Target, an SprT-like domain-containing protein from Lachnospiraceae (possibly one domain of it): MKVNVLGMKYKIIIATEEEKPKLKQCDGYMDHSTKEIIVGKFEPDPTSIEDLEVYTKKVMRHEIIHAFLYESGLWNCSGNIKRWGQSEEVTDWIAIQFPKMMQAFQEAGCL

Starting binder, a nanobody (VHH): QVQLQESGGGLVQPGGSLRLSCAASGTTLGEKPVGWYRQAPGKERELVASIYRFGDTKYAESVEGRFTISRDNVKNTLYLQMNSLKPEDTAMYYCRDFRRPSWGQGTQVTVSS

In silico complex, binder last:
Amino acid sequence: MKVNVLGMKYKIIIATEEEKPKLKQCDGYMDHSTKEIIVGKFEPDPTSIEDLEVYTKKVMRHEIIHAFLYESGLWNCSGNIKRWGQSEEVTDWIAIQFPKMMQAFQEAGCL
Amino acid sequence: QVQLQESGGGLVQPGGSLRLSCAASGTTLGEKPVGWYRQAPGKERELVASIYRFGDTKYAESVEGRFTISRDNVKNTLYLQMNSLKPEDTAMYYCRDFRRPSWGQGTQVTVSS
């Protein structure tokens, strides 16, 4: 599955810990060097399948947002990126970019 | 490699309490969605409670308000605090890492007068 992040194609991969060992430490991650979004594969049963589907979509959205923050240059802005949620710059960025992110979420089917 | 060990079950009277423990090795419980299941005699295994990385918890309707799922990231241990126990809570209880298909031995909870 692929999504367009500001002109860069990112590959979304649902994977096991054996396929992607970093998943031993997290439920998903974005790798900007390879342009990959990795989401951990869950093993549902009839009593957990809907909850895990909702959770998988949340993880996917979280990692897509990381890709947008990276590709827009926010990681390399002159400010301290560790506190991005409190700046007017981040707020303006979200307001400008949100329609494009919404399209990417629709293409990934994670709403 | 990844092992989950349930303990803390036992025999209790209705209205009593138990605290189940699930010790993990080979994985970090605080970074993954995990949960407690139970299987009563003659019934299918069912999800009782789950906890997600972001702190969200979910409970089966039959146990909401009586059971509390939690975890201790220092001890790498998942807990199920069971209060106001009823005979219908009698079951084998299992903890589970939702990324793996395997089940442990479980721990028996028996609620009878």
């Amino acid at each position: 599955m692929k999504v367009n992040v500001l002109g860069m194609k990112y590959k979304i991969i649902i994977a096991t810990e054996e396929e992607k060992p970093k998943l031993k430490q997290c439920d998903g991650y974005m790798d900007h060097s390879t342009k990959e979004i990795i989401v951990g594969k869950f093993e549902p049963d009839p009593t957990s399948i809907e909850d895990l589907e909702v959770y998988t979509k949340k993880v996917m959205r979280h990692e897509i947002i990381h890709a947008f923050l990276y590709e827009s240059g926010l990681w390399n802005c002159s400010g301290n990126i560790k506190r991005w949620g409190q700046s007017e710059e981040v707020t303006d960025w979200i307001a400008i970019q949100f329609p494009k992110m919404m399209q990417a979420f629709q293409e990934a089917g994670c709403l | 490699q990844v092992q989950l060990q349930e303990s803390g079950g036992g025999l209790v009277q209705p209205g009593g309490s138990l605290r189940l423990s699930c010790a993990a090795s080979g994985t970090t419980l605080g970074e993954k969605p995990v949960g407690w299941y139970r299987q009563a005699p003659g019934k299918e295994r069912e999800l009782v409670a789950s906890i997600y990385r972001f702190g969200d918890t979910k409970y089966a309707e039959s146990v909401e308000g009586r059971f509390t799922i939690s975890r201790d990231n220092v001890k790498n241990t998942l807990y199920l605090q069971m209060n106001s126990l009823k005979p219908e809570d009698t079951a084998m209880y299992y903890c589970r890492d939702f990324r793996r298909p395997s089940w442990g031995q479980g721990t028996q909870v028996t609620v009878s007068s």

The target site comprised helical residues such as Leu23–Gln25, Asp51, Leu52, Tyr55, Lys58 and Glu63, along with short strand segments and loops bearing Cys26, Asp27, Phe42 and Asp45. Residues were numbered sequentially along each chain, without an antibody numbering scheme. All structures and binding outcomes came from computation, and none from experiment. The starting design, which served as the initial running best, could not be placed reliably on the target.

## Step 1: E31Y

Variant E31Y had a lower predicted affinity than the running best. It replaced an acidic CDR1 side chain with a bulky aromatic one. Neither version adopted a reliable pose, so contacts could not explain the decline.

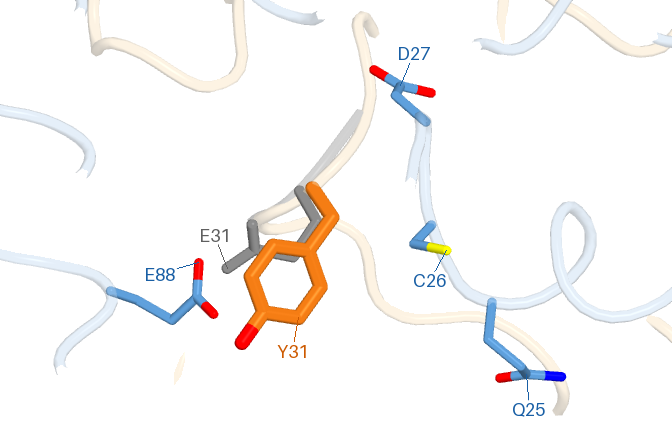
E31Y near target Gln25, Cys26 and Asp27, with the old binder laid onto the new pose, the old side chain gray, the new one orange and target residues blue. These views use one predicted model apiece and draw its polar contacts as dashes; the text goes by what most predictions agree on, which may be fewer bonds.

## Step 2: R99N

With R99N, predicted binding stayed put. The substitution exchanged a long, cationic CDR3 side chain for a short amide. The binder's placement remained uncertain, and Arg99 was kept.

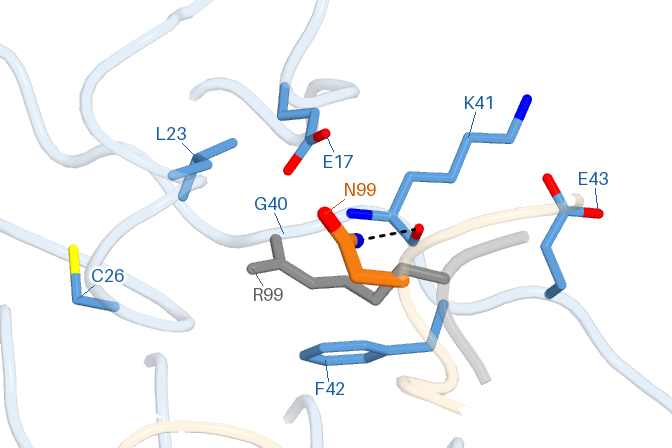
R99N with target Leu23, Cys26 and Phe42.

## Step 3: P33S

The computed binding call for P33S was no change. Serine freed the CDR1 backbone from the proline ring but added only a small polar group. No dependable pose emerged, and the substitution was dropped.

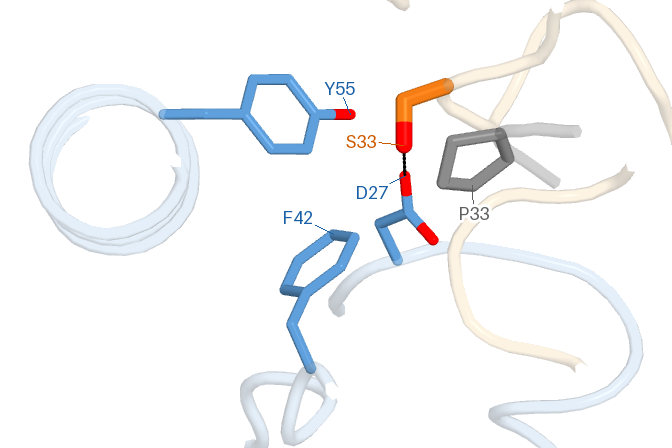
P33S with target Asp27, Phe42 and Tyr55.

## Step 4: Y52M

The Y52M variant was expected to bind less tightly than the running best. A flexible thioether took the place of an aromatic ring in CDR2, but without a trustworthy pose the loss could not be traced to any contact.

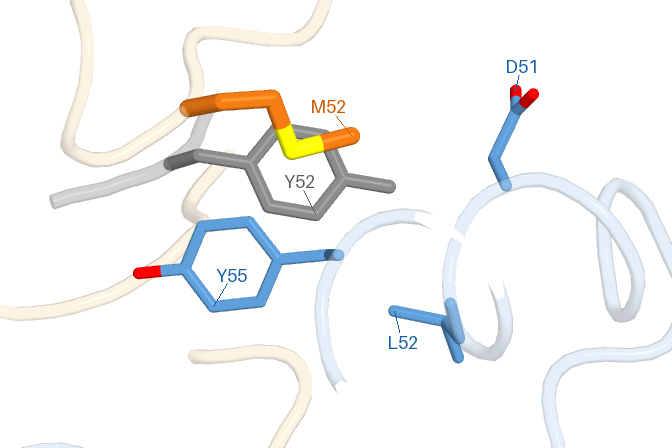
Y52M with target Asp51, Leu52 and Tyr55.

## Step 5: Y52D

The modelled affinity of Y52D sank below that of the running best, and the pose was again unresolved. Both a nonpolar and an acidic replacement had now fared worse, suggesting that the ring of binder Tyr52 was useful.

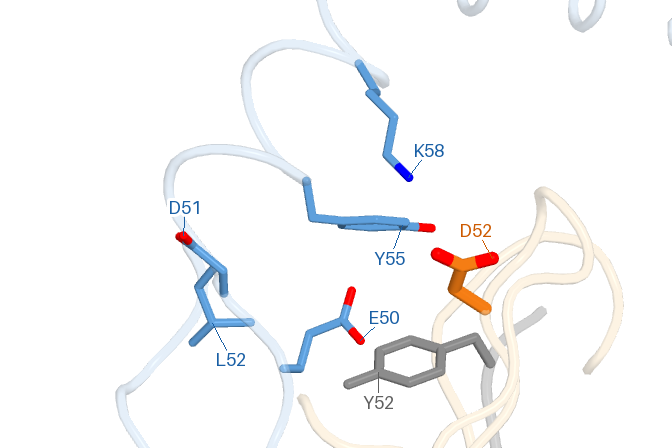
Y52D with target Asp51, Tyr55 and Lys58.

## Step 6: P33M

In the prediction, P33M looked like a better binder, and it became the running best. A well-defined pose appeared, in which the backbone of binder Met33 hydrogen-bonded to target Asp27 and Tyr55 while its side chain lay against Leu52 and Tyr55. Unlike proline, methionine has a backbone NH to donate. So does serine, however, so the long hydrophobic side chain probably mattered too.

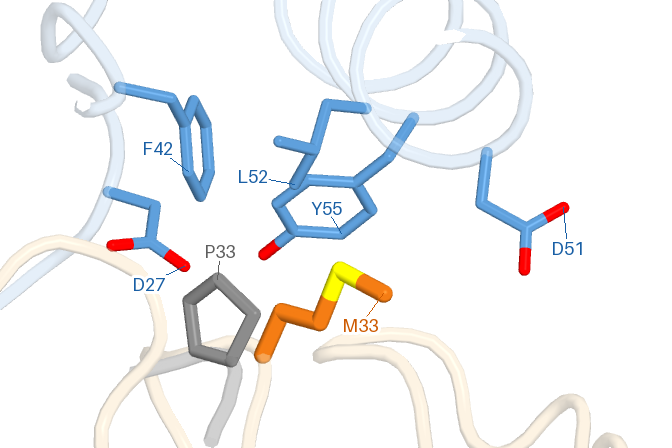
P33M with target Asp27, Leu52 and Tyr55.

## Step 7: F54D

Variant F54D had a far higher predicted affinity and was carried forward alongside P33M. In CDR2, Phe54 had rested against target Tyr55, Lys58, Val59 and His62. Asp54 instead formed a salt bridge with target Lys58 and touched Asp92 and Ile96, while binder Tyr52 gained packing and a hydrogen bond with target Asp51. Pairing the lysine's charge apparently suited this spot better than covering it with a ring.

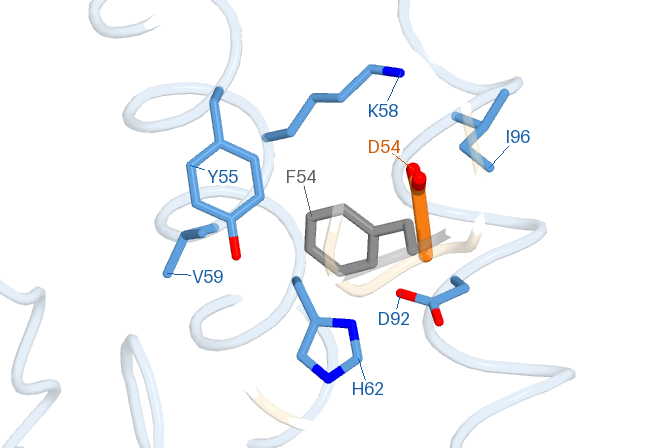
F54D with target Tyr55, Lys58, His62 and Asp92.

## Step 8: E31K

E31K left predicted binding where it was and was not adopted. Like the glutamate, binder Lys31 touched target Cys26 and made a main-chain hydrogen bond with the backbone of Asp27, which plausibly explained the indifference to charge. Binder Lys58 gained contact with target Asp51, to no evident benefit.

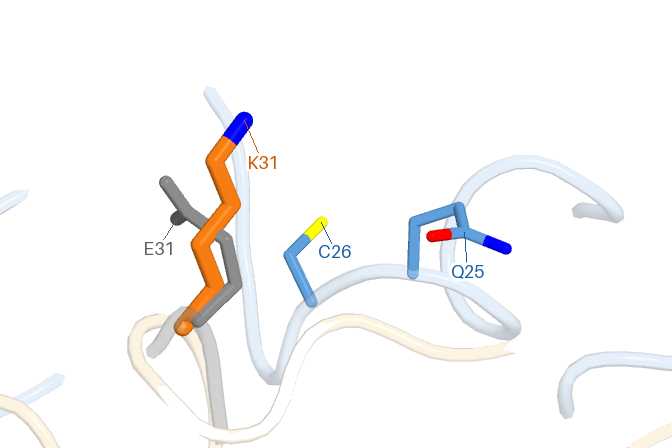
E31K with target Gln25 and Cys26.

## Step 9: R53L

The computed call for R53L was a large loss. Arg53, in CDR2, had lain along target Tyr55, Val59 and His62, forming a salt bridge with Glu63 and a hydrogen bond to the Gly28 backbone. Leucine kept only the Tyr55 and His62 contacts. Elsewhere, binder Thr28 and Tyr52 lost hydrogen bonds, and Met33 shifted from target Leu52 to Phe42. A branched, nonpolar side chain may have fitted this partly polar spot badly enough to disturb its neighbours.

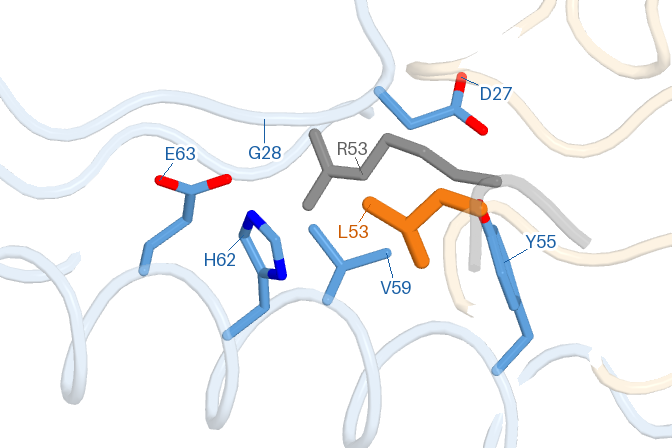
R53L with target Gly28, Tyr55, His62 and Glu63.

## Step 10: K32W

The K32W variant was expected to bind far less tightly than the running best. Lys32, in CDR1, had run along target Gln25, Cys26 and Asp27 and hydrogen-bonded to the Lys24 backbone. With tryptophan the binder no longer settled into a reliable pose, perhaps because a broad, rigid ring could not follow the path of the slender lysine.

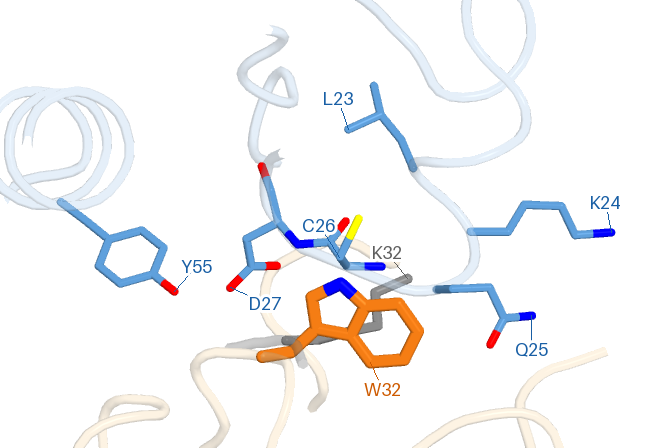
K32W with target Lys24, Gln25, Cys26 and Asp27.

## Step 11: G26A

The modelled affinity of G26A stayed level, and glycine was retained. This CDR1 position bonded to target Gln25 through its backbone, which an added methyl group did not prevent. Binder Lys32 lost its bond to the target Lys24 backbone, while binder Lys58 gained a salt bridge with target Asp51.

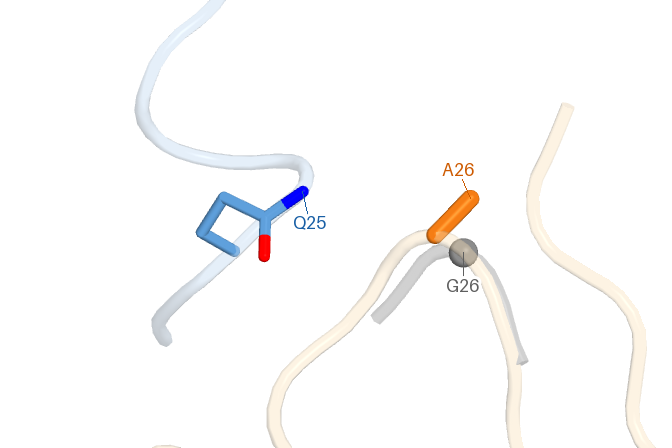
G26A with target Gln25.

## Step 12: R99P

R99P looked like a much worse binder in the prediction. Binder Arg99 had hydrogen-bonded to the backbones of target Leu23 and Cys26, formed a salt bridge with Asp27, and touched Leu23 and Gly40–Phe42. With proline, no dependable pose remained. Proline donates no hydrogen bonds and constrains the main chain, either of which could have unseated CDR3.

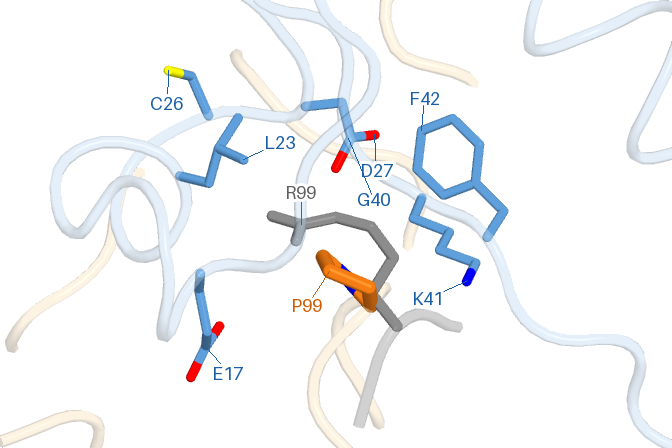
R99P with target Leu23, Cys26, Asp27 and Phe42.

## Step 13: T28S

Variant T28S had a predicted affinity similar to the running best and was set aside. Thr28, in CDR1, had hydrogen-bonded to target Gln25, whereas serine only grazed it. That bond seemed to contribute little.

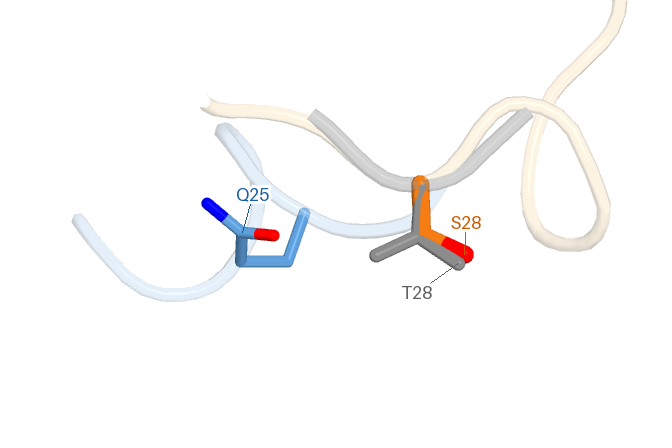
T28S with target Gln25.

## Step 14: R96H

With R96H, predicted binding held steady, and arginine was kept. The shorter, largely neutral histidine gave up the salt bridge from CDR3 to target Asp45 and found no lasting partner. Binder Tyr52 also lost packing and a hydrogen bond with target Asp51. These interactions appeared dispensable in this background.

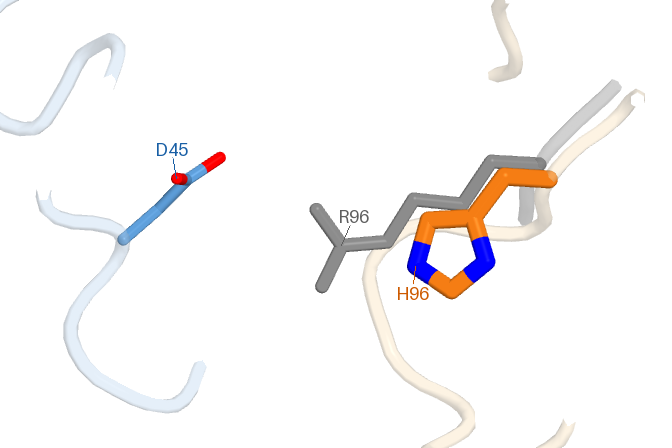
R96H with target Asp45.

## Step 15: F98L

The computed binding call for F98L was a loss. Phe98, in CDR3, had touched both target Phe42 and Leu52, but leucine reached only Phe42. Binder Met33 gained contact with Phe42 without making up the difference. The larger ring probably filled this hydrophobic patch more completely.

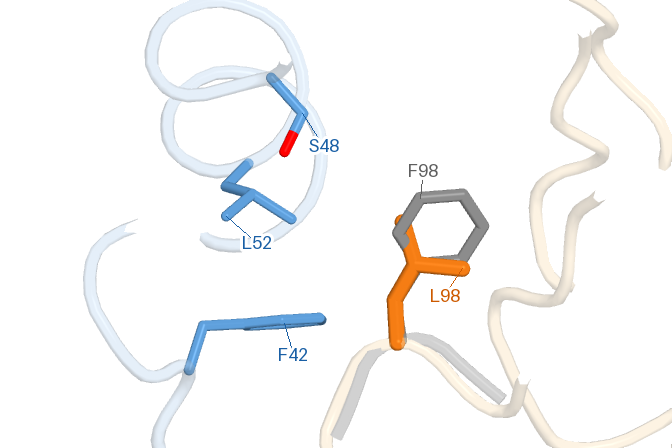
F98L with target Phe42 and Leu52.

## Step 16: Y52F

The Y52F variant was expected to bind about as well as the running best and was not taken further. Binder Phe52 lost the tyrosine's hydrogen bonds and packing with target Asp51, but still lay against Tyr55 and Lys58 and also reached Val54. Together with the earlier methionine and aspartate results, this suggested that the ring mattered more than the hydroxyl.

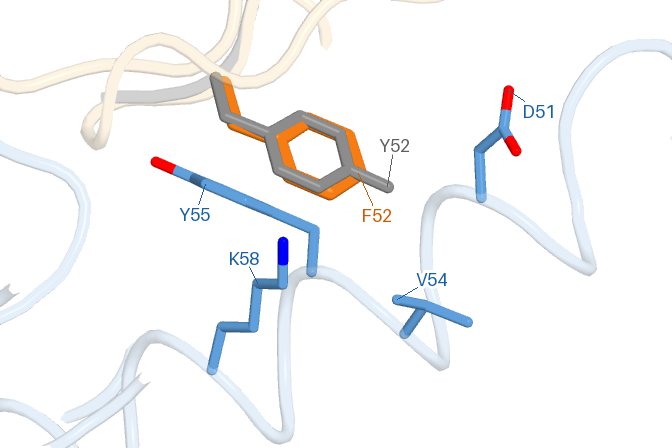
Y52F with target Asp51, Val54, Tyr55 and Lys58.

## Step 17: R53G

The modelled affinity of R53G stayed level with the running best, which kept its arginine. Glycine lost every side-chain contact, including the salt bridge to target Glu63, and made a backbone hydrogen bond to Tyr55. Binder Val2, Lys32 and Met33 lost contacts, while Thr28, Tyr37 and Leu47 gained others with target Gln25, Asp45 and Thr47, respectively. The salt bridge was thus apparently not essential, and the penalty for R53L more likely arose from leucine itself.

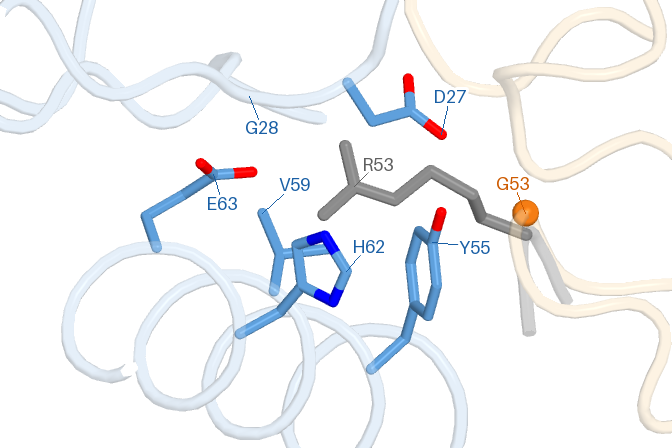
R53G with target Tyr55, Val59, His62 and Glu63.

## Step 18: R99Q

R99Q looked like a better binder in the prediction and became the running best. Binder Gln99 preserved the hydrogen bonds to the target Leu23 and Cys26 backbones, replaced the Asp27 salt bridge with a hydrogen bond, and confined its packing to Phe42. Binder Asp54 lost contact with target Asp92 and Ile96, as did Phe98 with Phe42.

Binder Thr28, Tyr37 and Leu47 gained the same contacts as with R53G, so these alone were unlikely to explain the improvement. A compact, neutral hydrogen-bond donor may simply have fitted better. Asparagine had made no difference here, but had been tried only before the binder had a defined pose.

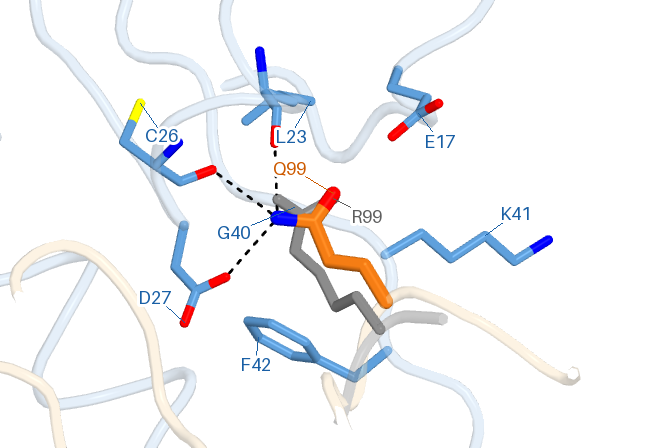
R99Q with target Leu23, Cys26, Asp27 and Phe42.

## Final design and target preferences

The best design overall, P33M/F54D/R99Q, had a confidently modelled interface and was predicted to bind far better than the starting nanobody.

Final binder: QVQLQESGGGLVQPGGSLRLSCAASGTTLGEKMVGWYRQAPGKERELVASIYRDGDTKYAESVEGRFTISRDNVKNTLYLQMNSLKPEDTAMYYCRDFQRPSWGQGTQVTVSS

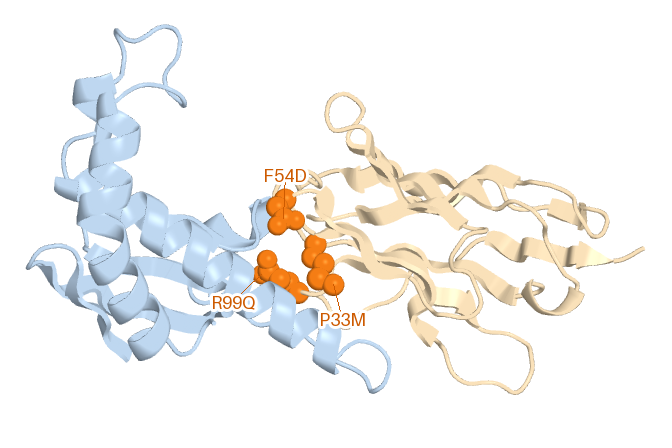
The whole final complex, with the target pale blue, the binder pale orange and the side chains that differ from the start as orange spheres.

The predictions favored hydrophobic cover over target Leu52 and Tyr55, supplied by methionine at binder position 33, an aromatic ring at 52 and phenylalanine at 98. Around this core they favored polar partners: aspartate at 54 for target Lys58, and slender hydrogen-bond donors, lysine at 32 and glutamine at 99, for the target's Leu23–Asp27 stretch.

Binder positions 26, 28 and 96 tolerated the substitutions tried, position 31 accepted either charge, and position 53 accepted arginine or glycine. The predictions most strongly disfavored tryptophan at 32, leucine at 53, phenylalanine at 54 and proline at 99. They also weighed against proline at 33, leucine at 98 and, in the starting background, tyrosine at 31 and methionine or aspartate at 52.